# Side-chain swaps in a minibinder for a glutaredoxin domain-containing protein

The target was a glutaredoxin domain-containing protein from Bacteroidota.

Target sequence: MNKLTIPKFLLFFISTSMMAQIDVSINDSLVLSLPQADSLSDLMPVLFSNQGCGRCVTTENFLQTNGIDFIYLNLEMEENRTIMYQAATRQAGKSNISILYPVIIYKKEVYYGETPLLEFLESLKERIQLYETSRPN

Starting binder: NPERRALIKALVEFIEKRQRFLARAKRIPRRLKRALKRRLKSLKRAAKGAKDRRTLKRVFREFLKVHRTVRRNQ

Here is the predicted structure of the unmutated complex.
């Protein structure tokens, strides 16, 4: 009876769940430096995103539905938030700016407040597709 | 070419970070771990020897597949 009581189940459940979440979070969250993000943005969009953000989910779905490869940088990681702010302030040329998620770096250009979102995403898709077809080796 | 060198450096650093993680990972089955280690070593060589952007993009896509496989087995 005591072997099957709530304390044993709670301890096992909490411990197992916490270990799994920690492992997944560490492996799921890539961290880049700003120079790395700039360089890799020449290959595909670098997306700074948060699961709790409706615009972010829309963007991720749009990129996935259109077969556009992208690098996902989770904003739950402080390091990624720091890099995101550095990129946006560099792009803006000042430090007191409004950022509207998600932030995207593509070919070193930083997009940090694009509205309307779907208009921007269609434009980005066209630019990516055009660049890919016009780029020899 | 400075742009290609920067891309190679960034990609190699990515691969090396994953190699270090894989070396310390305890929850990945031994046979899968060995296969992933071989794959990462091959991708690093391909990145270092890449002569064009298309090759680097292909190497990075293959790296992302390894990343997903590692993530799935955690």
């Amino acid at each position: 009876m005591n072997k099957l009581t709530i304390p044993k189940f709670l301890l096992f459940f909490i411990s197992t769940s916490m270990m799994a979440q920690i492992d997944v979070s560490i492996n799921d969250s890539l961290v880049l430096s700003l120079p790395q993000a700039d360089s890799l943005s020449d290959l595909m969009p670098v997306l700074f995103s948060n699961q709790g953000c409706g615009r972010c989910v829309t963007t991720e779905n749009f990129l996935q539905t259109n077969g556009i490869d992208f690098i996902y940088l989770n904003l739950e990681m402080e390091e990624n938030r720091t890099i995101m702010y550095q990129a946006a302030t560099r792009q803006a040329g000042k430090s007191n700016i409004s950022i509207l998620y998600p932030v995207i770096i593509y070919k070193k250009e930083v997009y940090y407040g694009e509205t309307p979102l779907l208009e921007f995403l269609e434009s980005l898709k066209e630019r990516i597709q055009l660049y890919e077809t016009s780029r020899p080796n | 070419n400075p742009e290609r060198r920067a891309l190679i450096k960034a990609l190699v650093e990515f691969i090396e970070k994953r190699q270090r993680f894989l070396a310390r990972a305890k929850r990945i089955p031994r046979r899968l771990k060995r296969a992933l280690k071989r794959r990462l070593k091959s991708l690093k060589r391909a990145a270092k020897g890449a002569k064009d952007r298309r090759t680097l993009k292909r190497v990075f896509r293959e790296f992302l597949k390894v990343h997903r496989t590692v993530r799935r087995n955690q």

All structures and binding effects below were computed rather than measured, so they are at best reasonable guesses.

## 1. D52T

The predicted affinity of the D52T variant came out even with the working design, meaning the best binder so far, here the starting one. In a binder loop, D52 had rested against target N137. Threonine held no lasting contact and the binder shifted, suggesting that this contact mattered little. D52 stayed.

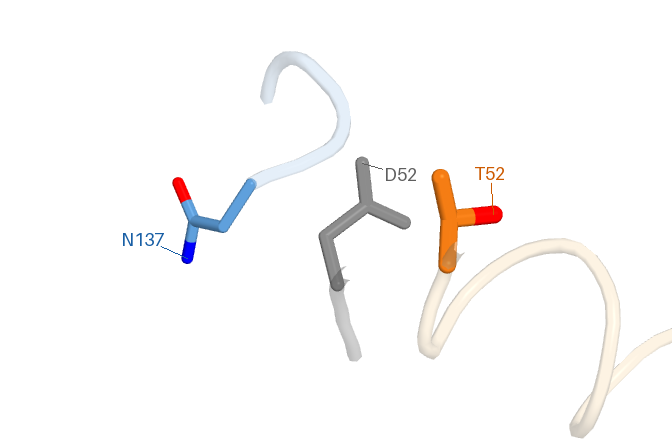
D52T near target N137, with the old side chain gray, the new one orange and target residues blue. Only one of the repeated predictions is pictured each time, with dashes for its possible hydrogen bonds; the text goes by what most predictions agree on, which may be fewer bonds.

## 2. R27W

For R27W, the prediction was no effect on binding. Neither arginine nor tryptophan engaged the target steadily from this binder loop, although the pose moved. The large ring apparently found nothing to lie against, and it was not kept.

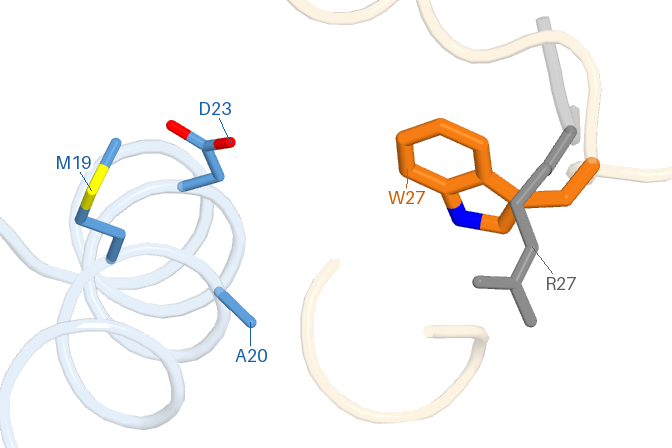
R27W with target M19, A20 and D23.

## 3. E13D

With E13D, the binder was predicted to grip the target about as well as before. Both acids only grazed target Q36 from helix 1, so shortening the side chain changed little. E13 remained.

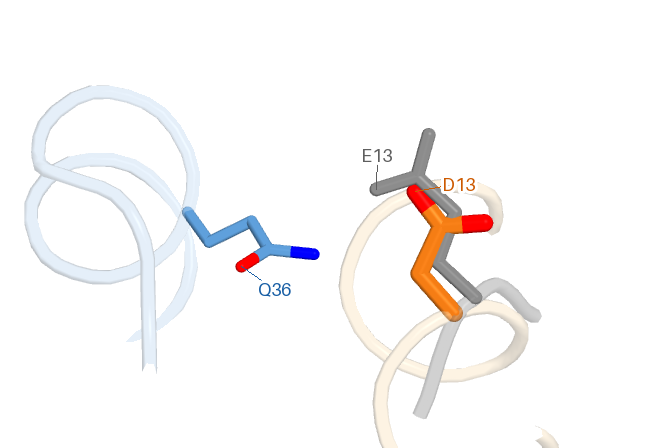
E13D beside target Q36.

## 4. R71N

The R71N variant was judged equivalent to the working design in predicted binding. On helix 3, R71 had formed a salt bridge with target D28. Asparagine merely brushed target D28 and S29 in a shifted pose, so the bridge seemed dispensable. The swap was set aside.

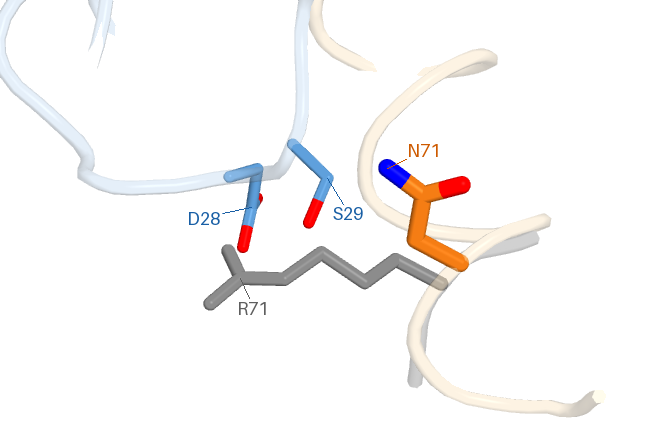
R71N near target D28 and S29, with the old binder overlaid on the new pose.

## 5. F14Y, K17L and R54S

Together, F14Y, K17L and R54S seemed to leave modelled complex formation unaffected. On helix 1, tyrosine lay against target L30 and L32 just as phenylalanine had. Binder K17, on the same helix, and R54, on helix 3, had made only faint contact with target V31 and N137 respectively, and their replacements held no steady contact. None was carried forward.

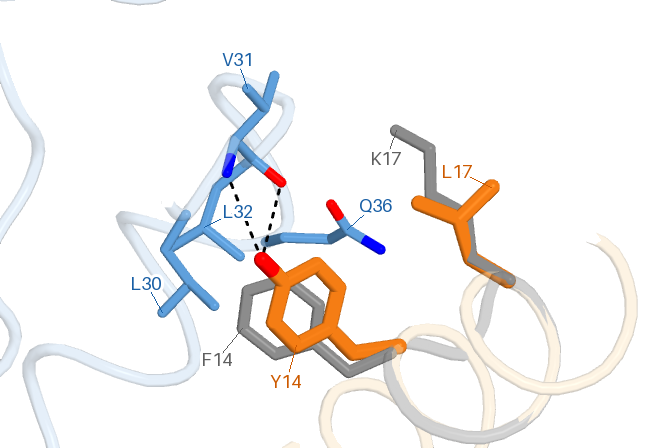
F14Y and K17L with target L30, V31, L32 and Q36, the old binder overlaid on the new pose.

## 6. L7I, R18A and R71E

The predicted affinity of the variant combining L7I, R18A and R71E came out far ahead, and it became the working design. On helix 1, I7 kept leucine's contact with target L43 and added target D42, while position 18 had no steady partner before or after. Binder L56 also settled against target L43.

On helix 3, position 71 traded its salt bridge with target D28 for hydrogen bonds to the backbone of target D28 and S29 and to the S29 side chain. A carboxylate is well suited to accepting hydrogen bonds from a loop's exposed amides. That may explain the gain, but this variant could not separate the three swaps.

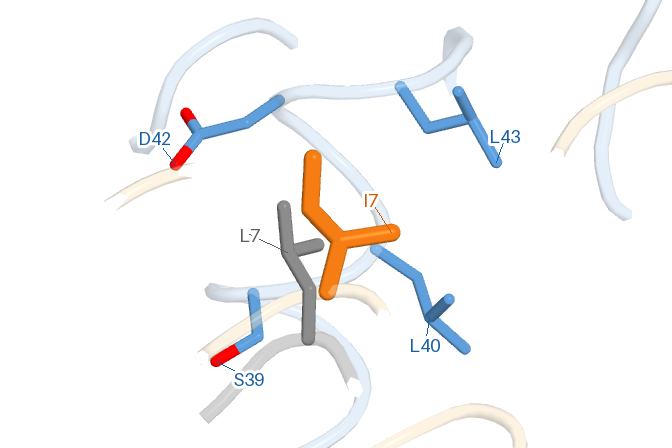
L7I among target S39, L40, D42 and L43.

## 7. L11I

L11I was predicted to be favorable and was carried forward. Leucine on helix 1 had lightly touched target L40, and isoleucine lightly touched target L43 as well. Binder F14 gained contacts with target V31, Q36 and L40, while binder I7 lost target D42. The branched side chain may have helped indirectly, by adjusting how the helix sat.

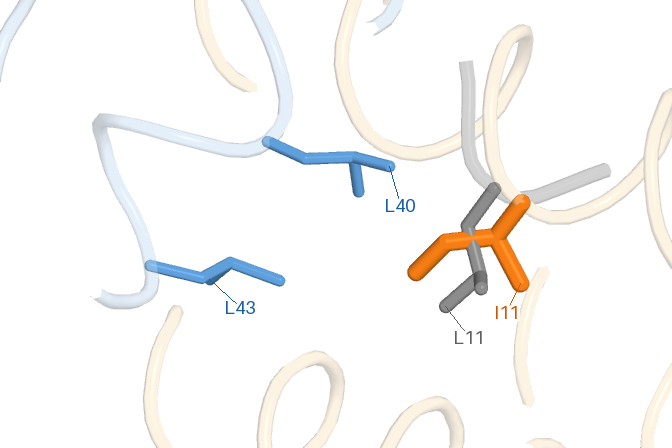
L11I beside target L40 and L43.

## 8. E3D, I7V and F60R

With E3D, I7V and F60R, the binder was predicted to grip far worse, and all three were dropped. On helix 1, E3 had formed a salt bridge with target R135 while lying against the like-charged D42, and I7 had touched target L43. On helix 3, F60 had covered target L40 and I71.

The variant could not be placed reliably, leaving its contacts unknown. Putting a charge on a hydrophobic patch was a plausible cause, but the two shortened side chains could also have contributed.

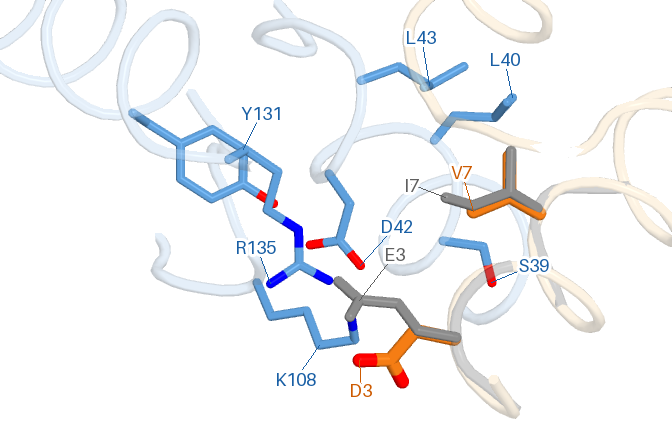
E3D and I7V overlaid on the earlier pose, near target D42, L43 and R135.

## 9. R68A

The computed binding of the R68A variant was judged equivalent. Arginine on helix 3 had skimmed target D23, I26 and N27, whereas alanine hydrogen-bonded to N27 through its own backbone. The long side chain appeared unnecessary, though R68 stayed in the working design.

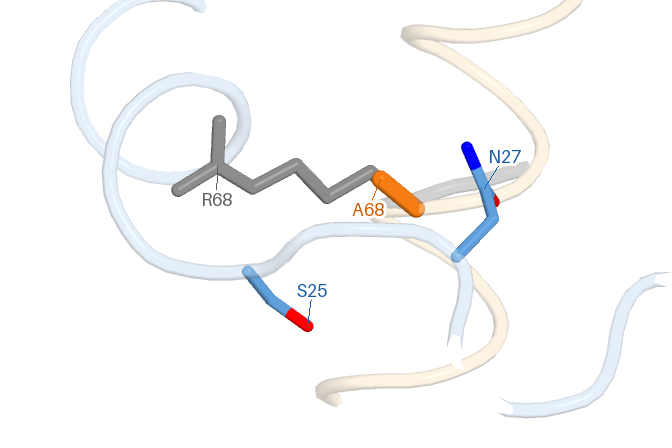
R68A near target S25 and N27, with the old binder overlaid on the new pose.

## 10. K57I

Relative to the working design, K57I was predicted to disfavor complex formation. Lysine on helix 3 had lain along target M44 and D69 and formed salt bridges with target D69 and E132. Isoleucine offered only hydrophobic contact with target L43 and M44, which probably could not make up for the lost charge pairing. K57 was retained.

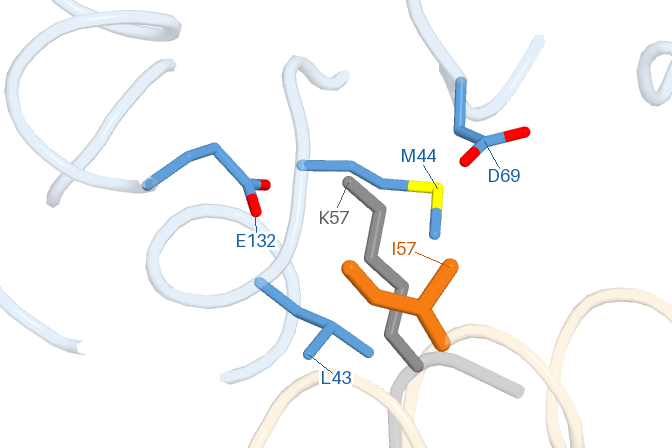
K57I among target L43, M44, D69 and E132.

## 11. R53M

The expected affinity of the R53M variant came out even. Arginine on helix 3 had leaned on target L43 and Y131, close to the positive target R135. Methionine only grazed target D42, L43 and R135. Lost packing and relieved repulsion may have cancelled, and R53 stayed.

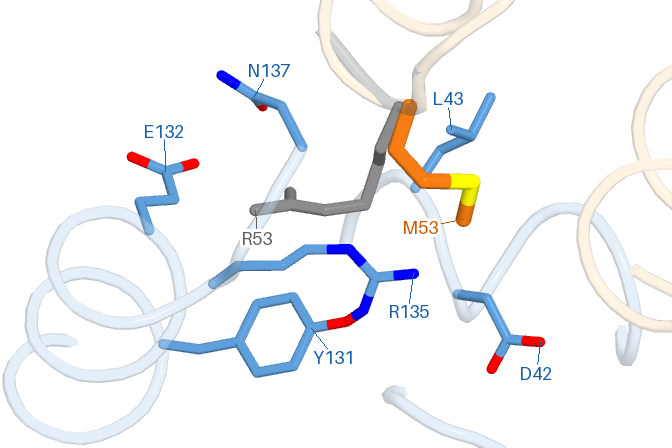
R53M with target D42, L43, Y131 and R135.

## 12. H67T

The prediction for H67T was unfavorable. Histidine on helix 3 had hydrogen-bonded to target N27 and rested against N27 and L30. Threonine touched target I26 and L30 but lacked that bond, perhaps being too short. The binder shifted, and its L64 backbone also lost hold of target N27. New contacts from binder K17 and F21 apparently did not compensate, and H67 remained.

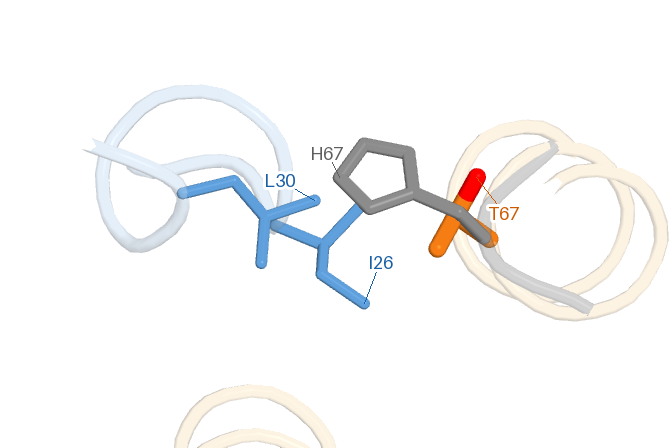
H67T near target I26 and L30, with the old binder overlaid on the new pose.

## 13. L64F

With L64F, the modelled grip was far worse, and the swap was discarded. On helix 3, the L64 backbone had hydrogen-bonded to target N27. Phenylalanine instead met target V24 in a shifted pose, where binder F14 lost target V31 and Q36, and binder K57 no longer lay against target D69. The bulkier ring presumably displaced the binder enough to disturb distant contacts.

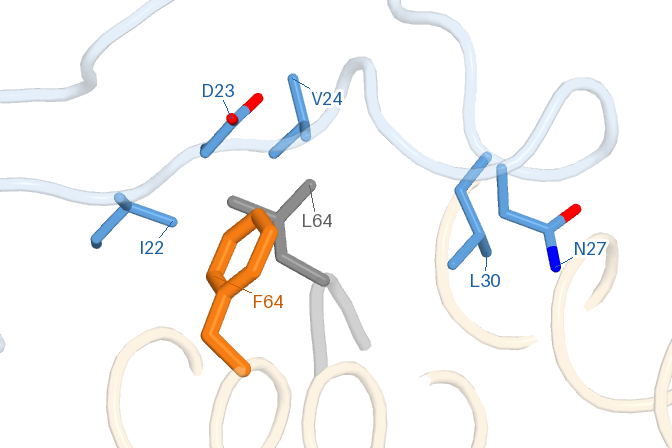
L64F with target V24, N27 and L30.

## 14. A6Y

The A6Y variant was judged worse in predicted binding and was not kept. Alanine and tyrosine alike made only glancing contact with target S39 from helix 1, so the contacts did not explain the loss.

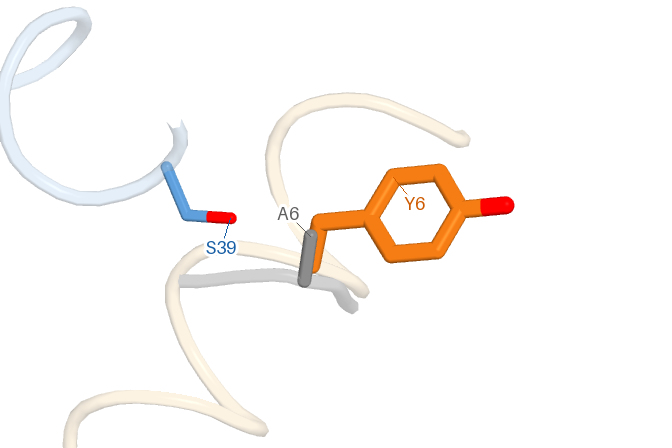
A6Y beside target S39.

## 15. E71S

Relative to the working design, E71S was predicted to strongly disfavor complex formation. Glutamate had lain against target N27 and hydrogen-bonded to target D28 and S29. Serine held no steady contact, the pose moved, and binder L64 lost its bond to target N27. Although polar, serine was probably too short to reach the loop. E71 stayed.

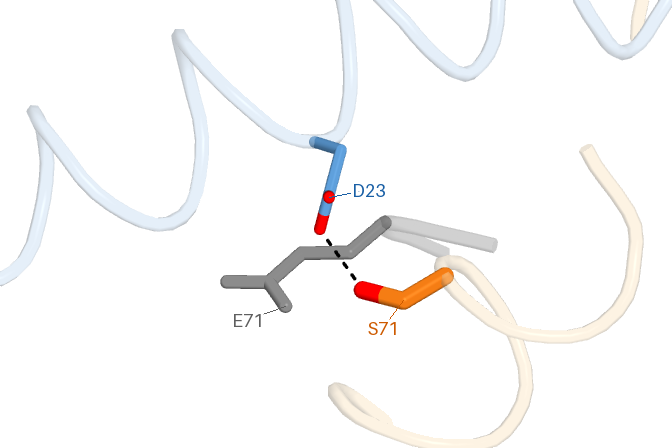
E71S with target D23, the old binder overlaid on the new pose.

## 16. F14Q

The predicted affinity of the F14Q variant came out far ahead, making it the working design. Phenylalanine on helix 1 had spread across target L30, V31, L32, Q36 and L40. Glutamine still lay against target L32 and Q36, and added hydrogen bonds to the V31 backbone and the Q36 side chain. Satisfying these polar groups was apparently worth more than broad hydrophobic coverage, even in a leucine-rich patch.

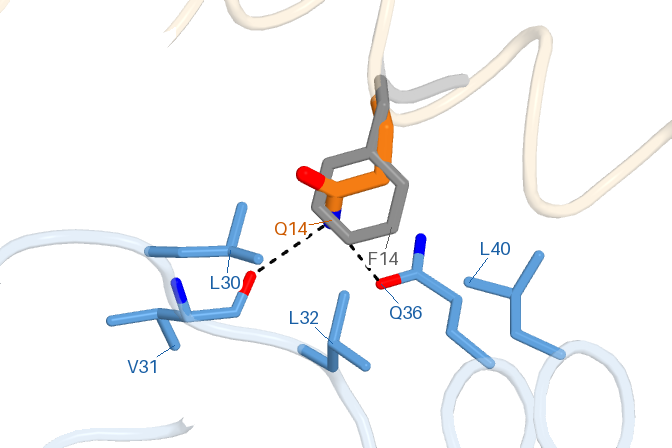
F14Q among target L30, V31, L32, Q36 and L40.

## 17. D52S

D52S was predicted to have no effect and was not adopted. Aspartate by now only brushed target P136 and N137. Serine rested against N137, and binder R54 gained a hydrogen bond to the target P136 backbone. As with threonine, this loop position seemed tolerant of small polar residues.

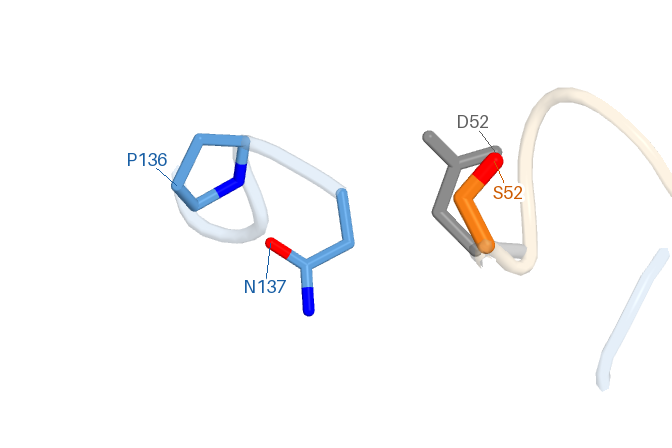
D52S beside target P136 and N137.

## 18. K17L

With K17L alone, the binder was expected to grip about the same. Leucine lost lysine's faint contact with target V31, as it had in the earlier combination. Elsewhere, binder R68 engaged target I26 and N27 while binder H67 and E71 lost some packing. K17 remained.

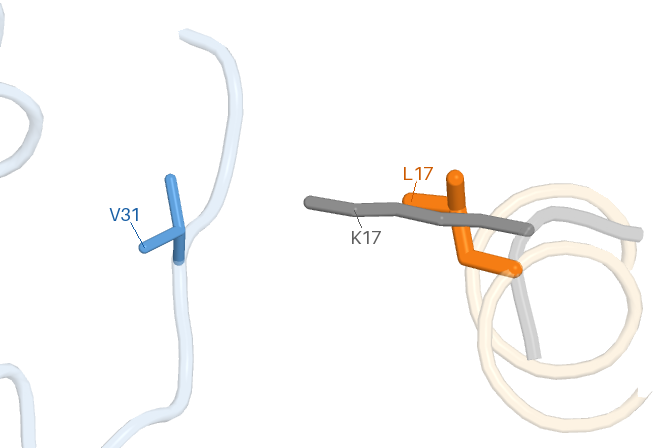
K17L near target V31.

## 19. E71Q

The E71Q variant was judged equivalent in computed binding, so E71 stayed. Glutamine kept a hydrogen bond to target S29 but lost those to the loop backbone, and binder H67 let go of target N27. Removing the negative charge beside target D28 may have offset these losses. Taken with arginine, asparagine and serine, this suggested that the position needed a hydrogen-bond acceptor with enough reach, charged or not.

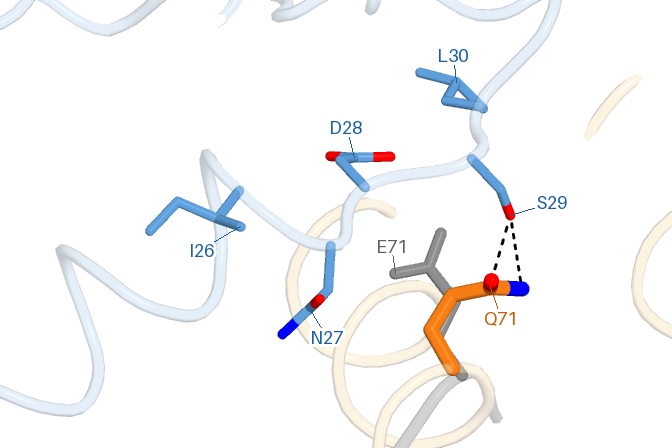
E71Q with target N27, D28 and S29.

## The best design and what the predictions favor

The best design carried L7I, L11I, F14Q, R18A and R71E. Its predicted binding was far better than that of the starting binder, and its interface was modelled with confidence.

Final binder: NPERRAIIKAIVEQIEKAQRFLARAKRIPRRLKRALKRRLKSLKRAAKGAKDRRTLKRVFREFLKVHRTVERNQ

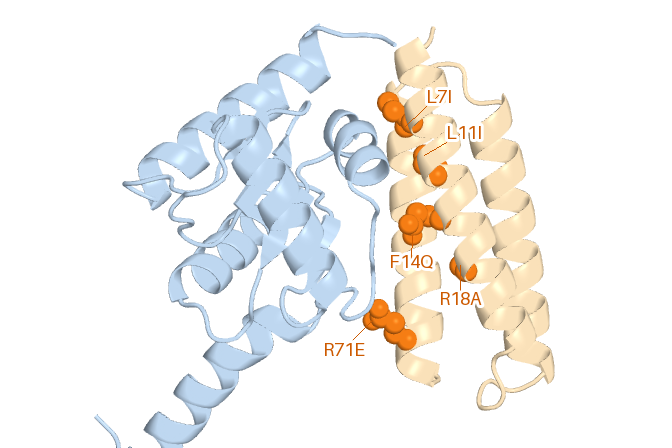
The final complex, with the target pale blue, the binder pale orange and side chains that differ from the start as orange spheres.

The predictions favor a hydrophobic center with polar anchors around it. Binder I7, A10, I11, L56 and F60 together covered target L40, L43 and I71, although only position 11 was tested alone. Beside them, binder position 57 favors a long, positive side chain that can pair with target D69 and E132.

The target loop from N27 to V31 calls for hydrogen-bond partners: glutamine at binder position 14, histidine at 67, and glutamate or glutamine at 71. Binder positions 13, 17, 27, 52, 53 and 68 tolerated the swaps tried.

The predictions argue against aromatic bulk at binder positions 6 and 64, short side chains at 67 and 71, and a hydrophobic replacement at 57. They also disfavor combining arginine at 60 with shorter side chains at 3 and 7.